Editing a minibinder against SsgA

The surface that the binder covers is a patch of strands and neighboring loops, largely hydrophobic with a few acidic side chains. It belongs to the target, the sporulation and cell division protein SsgA from Nakamurella. The binder is a helical minibinder of 79 residues. Every structure and every change in binding described here is computed by a model, and none is measured.

Target sequence: MYDFNTVEYRMTATVTEMVLISDPTMPPVHAELRYRSDDPFAVQLLLSIDQSPAITWVFGRDLLVEGVQAPAGIGDVQVFPVLDGTVIELRSGEQVASLLAHTQDLAAFLDHSIEIVPSGSESAYFEIEADLRDLPIHDAFEA

Starting binder: MSERERRKAEAIAQLRRYLEAGRLLPSYVRANVVVGLMPFEVEKPEDIAEELERAKRGDYSEETRDWLIERLIEVLEEA

This is the structural model for those sequences.
Amino acid sequence: MYDFNTVEYRMTATVTEMVLISDPTMPPVHAELRYRSDDPFAVQLLLSIDQSPAITWVFGRDLLVEGVQAPAGIGDVQVFPVLDGTVIELRSGEQVASLLAHTQDLAAFLDHSIEIVPSGSESAYFEIEADLRDLPIHDAFEA
Amino acid sequence: MSERERRKAEAIAQLRRYLEAGRLLPSYVRANVVVGLMPFEVEKPEDIAEELERAKRGDYSEETRDWLIERLIEVLEEA
Repeated sequence: MYDFNTVEYRMTATVTEMVLISDPTMPPVHAELRYRSDDPFAVQLLLSIDQSPAITWVFGRDLLVEGVQAPAGIGDVQVFPVLDGTVIELRSGEQVASLLAHTQDLAAFLDHSIEIVPSGSESAYFEIEADLRDLPIHDAFEA
Repeated sequence: MSERERRKAEAIAQLRRYLEAGRLLPSYVRANVVVGLMPFEVEKPEDIAEELERAKRGDYSEETRDWLIERLIEVLEEA
């Protein structure tokens, strides 16, 4: 069944090249950062190395905003500045990937995302969506 | 002052600020040891390289972390 009442969203994306510094060969990694206004607290990081399929990580936008300035994160995603760049460290079980990124690319992406949904305004976008869900439209909650 | 010298001075200032604040996380120290000298085209001294191998095993004391950052500052100051 089609639902023509789907809420529109705005999106920005930035493509950048990172370096996998946890690998001794330090190979380049194709990276794309995405932000969507319908998921306003999160950013998506899409990574590809050579012929590997892209993998997607999702984490807090605030984590990235903080991490370009000072070490941030206590879980599977940690972000911190280094002398010439920003490191995004990704943990999955015992495996750790450390990615060196250009801070200016991260900053530009974050600026664009904040133009879409300002920092501190994220809840308003969920509140608007929740109000729309109060309409008598069945079954948003069926798995 | 050249762009390189300005970036070096900023790097030293950043390292000192975090060292004095006493908030050196192992991941921060490891990452800067691995890549902090690359922009300056400076060879990593053997003592730092040996300590990096210990760090890869997760064997970081606060004293080792402080020592590594102090050594990076010394290397940058001499470059």

Each variant is made from the running best, which at first is the starting binder.

1. Problem: The starting binder has no reliably predicted position on the target, so its contacts are unknown. What comes of editing arginine 30 to asparagine in its second helix? Solution: The variant comes out behind in the prediction, and Arg30 stays. The model cannot place this binder either, so contacts offer no explanation.

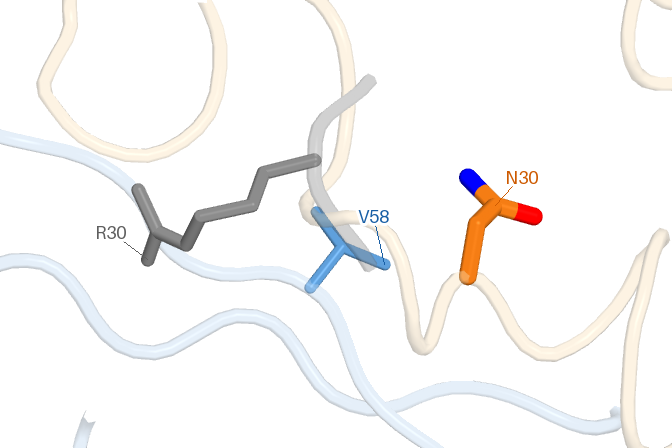
Arginine 30 to asparagine near target Val58, with the old binder overlaid on the new pose, the old side chain in gray, the new one in orange and the target residue in blue. Throughout, dashed lines are the polar contacts of just the one model drawn; the text follows the consensus of the predictions, so the two can differ.

2. Problem: Binder Tyr28, also in the second helix, likewise has no assignable contacts. How does tyrosine 28 to isoleucine fare? Solution: The edit is predicted to be advantageous and gives the new running best. The binder now takes a defined position, with Ile28 against target Pro71 and Phe80. A compact, branched hydrocarbon probably fits these nonpolar rings better than a long side chain tipped with a hydroxyl.

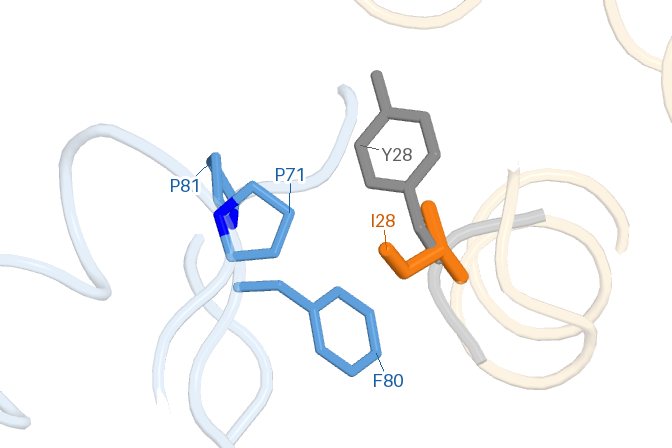
Tyrosine 28 to isoleucine, with target Pro71, Phe80 and Pro81.

3. Problem: In the binder's first helix, Tyr18 rests on target Pro71 and hydrogen-bonds to the backbone of target Pro81. What does tyrosine 18 to tryptophan do? Solution: It is predicted to stabilize the complex and is carried forward. Trp18 gives up the old contacts and lies along target Pro81, Val82 and Leu83. Binder Gln14 now leans on Leu83, losing its contact with Val82 and its hydrogen bond to the Leu83 backbone. The broad indole ring may bury enough nonpolar surface to outweigh the lost hydrogen bonds.

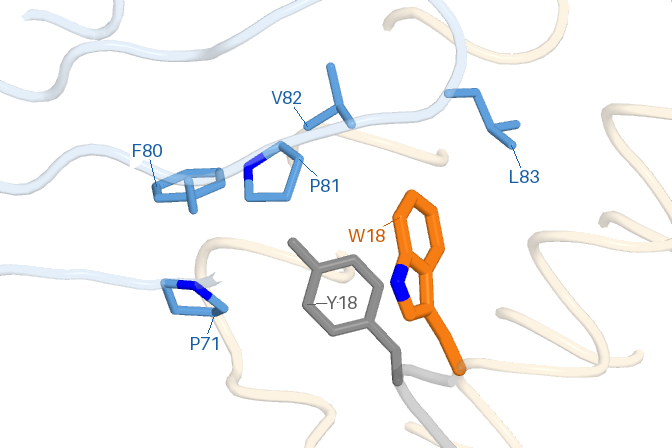
Tyrosine 18 to tryptophan, with target Pro71 and the stretch from Phe80 to Leu83.

4. Problem: Ser27, in the binder's second helix, sits against target Phe80. What follows from serine 27 to proline? Solution: The predicted effect is strongly negative, and the edit is dropped. The binder no longer has a dependable placement. Proline restricts the backbone and lacks an amide hydrogen, which could disturb the turn that presents neighboring Ile28.

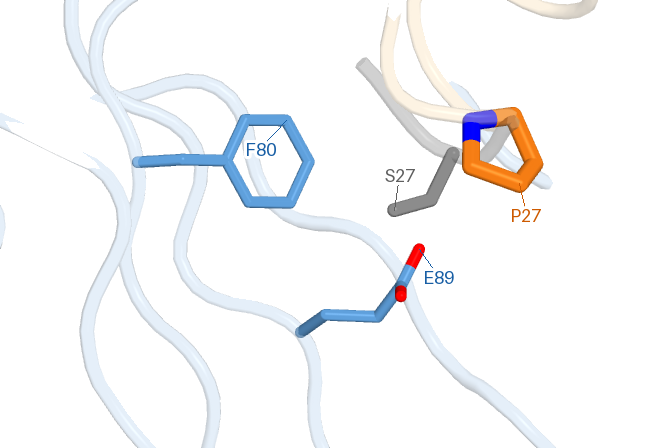
Serine 27 to proline, overlaid on the earlier design's pose, with target Phe80 and Glu89.

5. Problem: One helical turn along, binder Ala31 also touches target Phe80. How does alanine 31 to leucine compare? Solution: It comes out far behind in the prediction, so Ala31 remains. The model finds no convincing arrangement for the complex. Although leucine is hydrophobic like this surface, the helix may lie so close that there is room for little more than a methyl group.

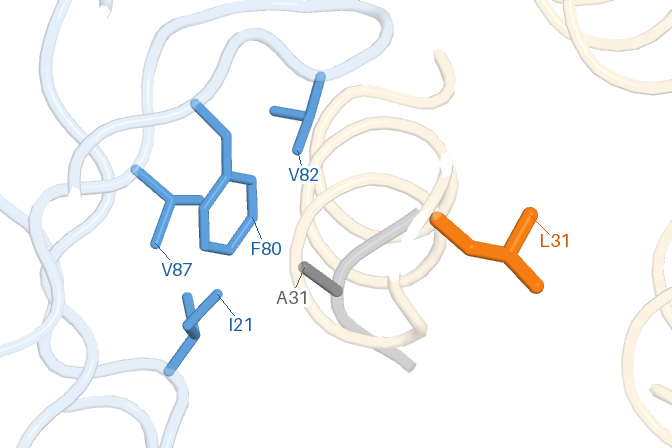
Alanine 31 to leucine, superimposed on the earlier pose, with target Ile21, Phe80, Val82 and Val87.

6. Problem: Arg7, in the binder's first helix, forms a salt bridge with target Asp84. What is the effect of arginine 7 to methionine? Solution: The edit is predicted to be tolerated, with essentially no change, and the running best keeps Arg7. Met7 makes no lasting contact, and binder Val35 loses touch with target Val82. The salt bridge seems to add little, perhaps because water competes for both charges.

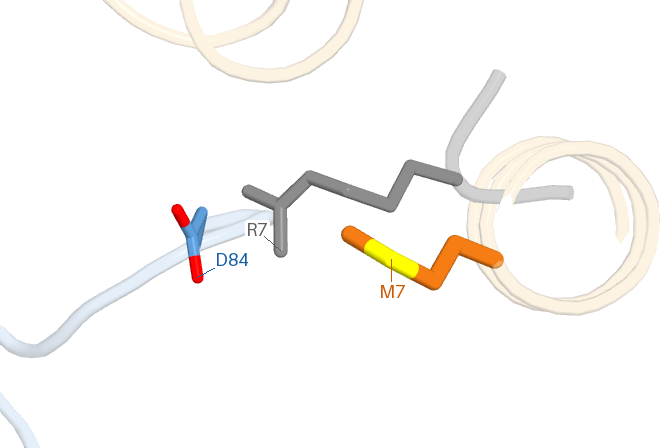
Arginine 7 to methionine, with target Asp84.

7. Problem: Binder Ser27 meets target Phe80 with a very short side chain. What happens with serine 27 to phenylalanine? Solution: This is predicted to be severely damaging and is not kept. The binder's position becomes uncertain. Aromatic rings can stack, but here an added ring probably lacks the space.

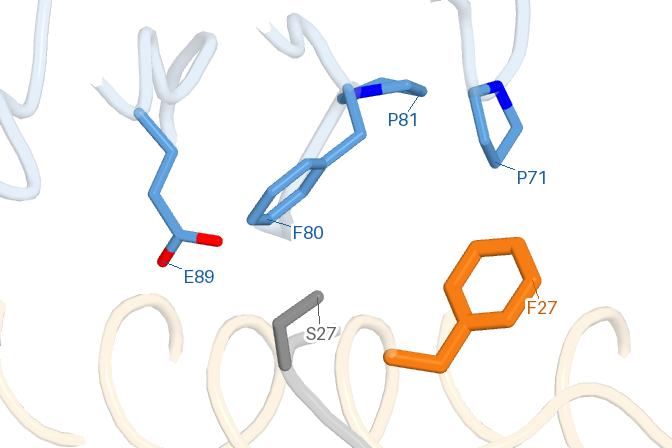
Serine 27 to phenylalanine, overlaid on the earlier pose, with target Pro71, Phe80, Pro81 and Glu89.

8. Problem: Leu72, in the binder's fourth helix, has no consistent contact with the target. What does leucine 72 to arginine bring? Solution: It is predicted to destabilize the complex greatly, and Leu72 is retained. No trustworthy docking remains, though leucine has no direct contact to lose. It may instead help hold the binder's helices together, a job poorly suited to a charged side chain.

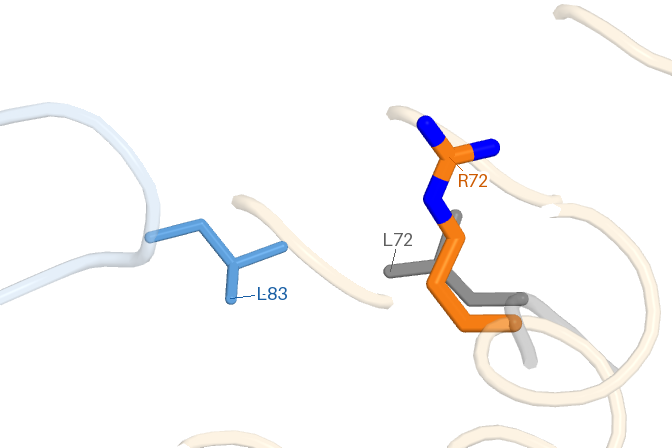
Leucine 72 to arginine, superimposed on the earlier pose, with target Leu83.

9. Problem: Binder Trp18 covers target Pro81, Val82 and Leu83. How does tryptophan 18 to phenylalanine turn out? Solution: The prediction puts the variant far behind the running best, which is unchanged. The model is no longer sure where the binder sits. An aromatic ring alone appears insufficient, possibly because phenylalanine offers neither the reach of tryptophan nor the hydrogen bonding of tyrosine.

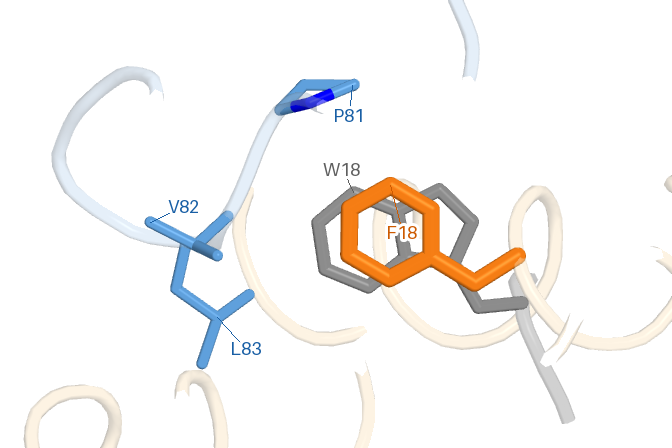
Tryptophan 18 to phenylalanine, with target Pro81, Val82 and Leu83.

10. Problem: Gly36, in the binder's second helix, only grazes target Leu83. What results from glycine 36 to alanine? Solution: The predicted effect is negative, so Gly36 stays. Ala36 brushes Leu83 just as lightly, and the contacts do not explain the difference. Alanine usually favors a helix, but its methyl group might crowd its neighbors here.

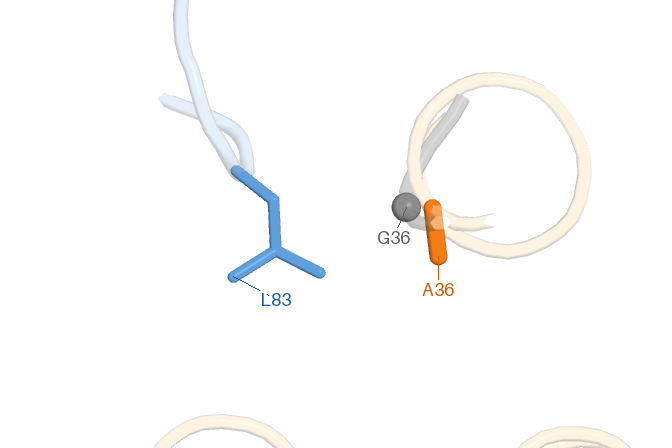
Glycine 36 to alanine, with target Leu83.

11. Problem: Leu25 lies in a binder loop without any regular partner on the target. Where does leucine 25 to phenylalanine lead? Solution: The edit is predicted to be highly damaging and is discarded. Phe25 finds no partner either, while the binder shifts on the target and its Val35 leaves target Val82. The bulkier ring may alter how the loop positions the adjoining helices.

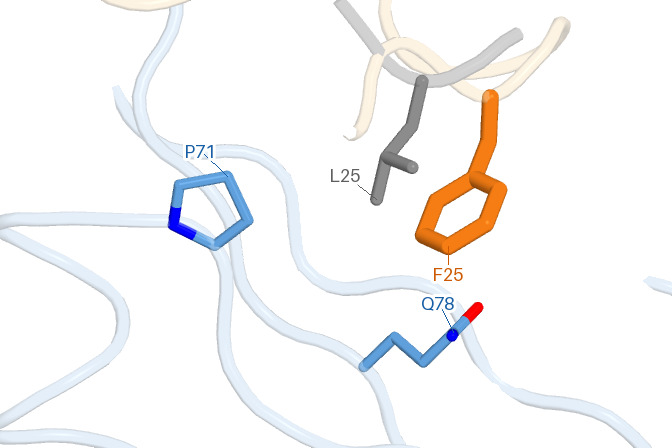
Leucine 25 to phenylalanine, with target Pro71 and Gln78.

12. Problem: Gln14, in the binder's first helix, lies against target Leu83. How does the complex respond to glutamine 14 to glycine? Solution: A large destabilization is predicted, and Gln14 is kept. The binder lacks a well-defined place on the target. Glycine removes the side chain that meets Leu83 and tends to loosen helices, and either effect could be responsible.

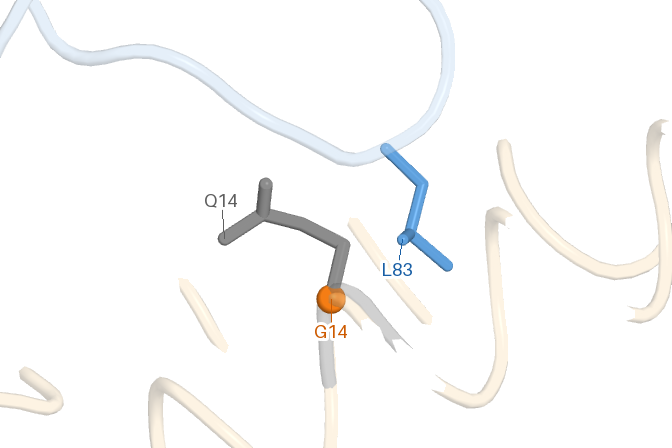
Glutamine 14 to glycine, overlaid on the earlier pose, with target Leu83.

13. Problem: In the running best, binder Arg30 holds no persistent target contact. What does arginine 30 to histidine change? Solution: The variant falls far behind in the prediction and is set aside. Its placement is unreliable, so contacts give no reason. Since asparagine also loses here, arginine's length, positive charge or preference for helices may matter.

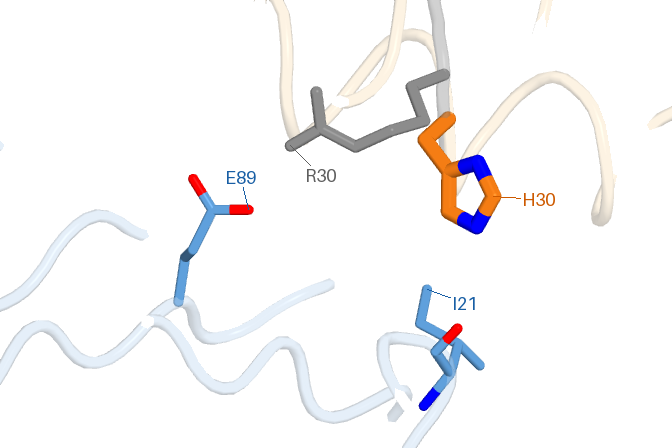
Arginine 30 to histidine, superimposed on the earlier pose, with target Ile21 and Glu89.

14. Problem: With binder Trp18 spanning target Pro81 to Leu83, how does tryptophan 18 to methionine fare? Solution: It is predicted to be damaging, though less so than phenylalanine, and Trp18 remains. Met18 keeps no stable contact with the target. A thin, flexible chain probably cannot replace the broad face of the indole.

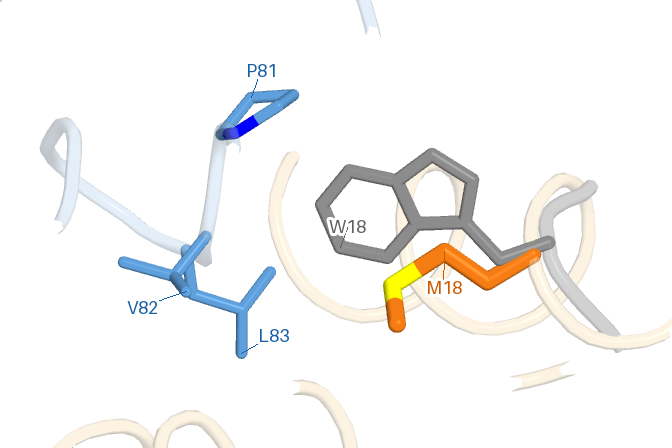
Tryptophan 18 to methionine, with target Pro81, Val82 and Leu83.

15. Problem: Binder Ser27 adjoins target Phe80. What comes of serine 27 to methionine? Solution: The predicted effect is sharply negative, leaving Ser27 in place. The model cannot settle on a position for the binder. Proline, phenylalanine and methionine all lose heavily, which suggests that this site needs serine's small size, its hydroxyl or both.

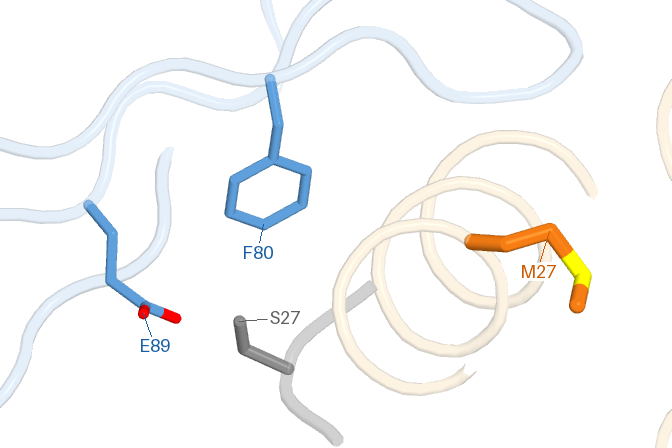
Serine 27 to methionine, overlaid on the earlier pose, with target Phe80 and Glu89.

16. Problem: Pro39, in the binder's second helix, makes only glancing contact with target Asp84. What does proline 39 to isoleucine do? Solution: The variant comes out far ahead in the prediction and becomes the running best. Ile39 sits against Asp84, while binder Val35 loses its contact with target Val82. Isoleucine cannot pair with a charge, so the gain may come from a closer fit to the target loop, or from a more regular helix once proline is gone.

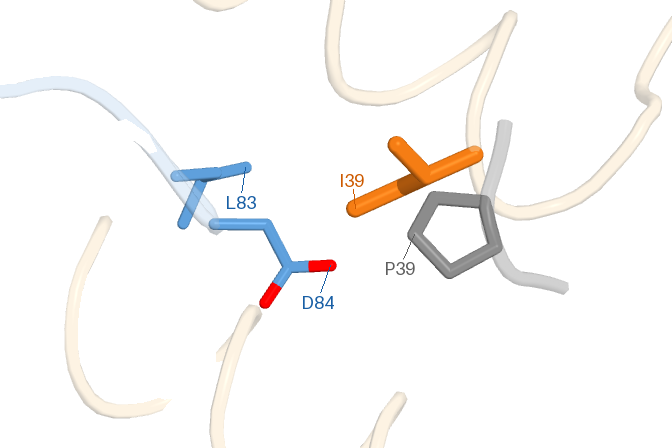
Proline 39 to isoleucine, with target Leu83 and Asp84.

The best design overall carries tyrosine 28 to isoleucine, tyrosine 18 to tryptophan and proline 39 to isoleucine. It comes out far ahead of the starting binder in the prediction, and its interface is modelled with confidence.

Final binder: MSERERRKAEAIAQLRRWLEAGRLLPSIVRANVVVGLMIFEVEKPEDIAEELERAKRGDYSEETRDWLIERLIEVLEEA

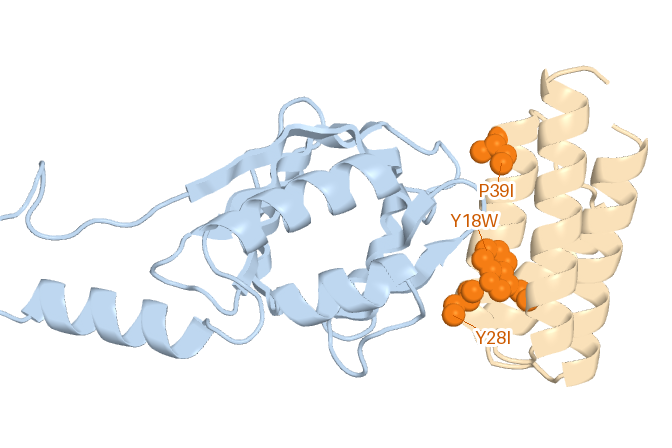
The whole final complex, with the target in pale blue, the binder in pale orange and the side chains that differ from the start as orange spheres.

The predictions favor a binder that covers the target from Phe80 to Asp84 with closely fitted, mostly nonpolar side chains. On the binder's first helix, they prefer a broad tryptophan at position 18, over target Val82 and Leu83, while binder Ala11, Gln14 and Leu15 gather around that same leucine. On the second helix, they prefer branched isoleucines at position 28, against target Pro71 and Phe80, and at position 39, against target Asp84. Small residues do best at binder positions 27, 31 and 36. Arginine is favored at position 30, where it forms a salt bridge with target Glu89 in the final model, whereas the bridge from binder Arg7 to target Asp84 appears dispensable.

Several binder residues complete the modelled interface, though no variant tests them. Asn32 touches target Val82 and hydrogen-bonds to the Leu83 backbone, Val35 meets target Leu83 and Leu100, and binder Val34 and Met38 rest on target Met26.

Within the binder, the predictions argue against added bulk at positions 27 and 31, proline at 27 or 39, glycine at 14, and smaller replacements for Trp18 or Arg30. They also disfavor phenylalanine at 25 and arginine at 72, where the original leucines seem to support the interface indirectly.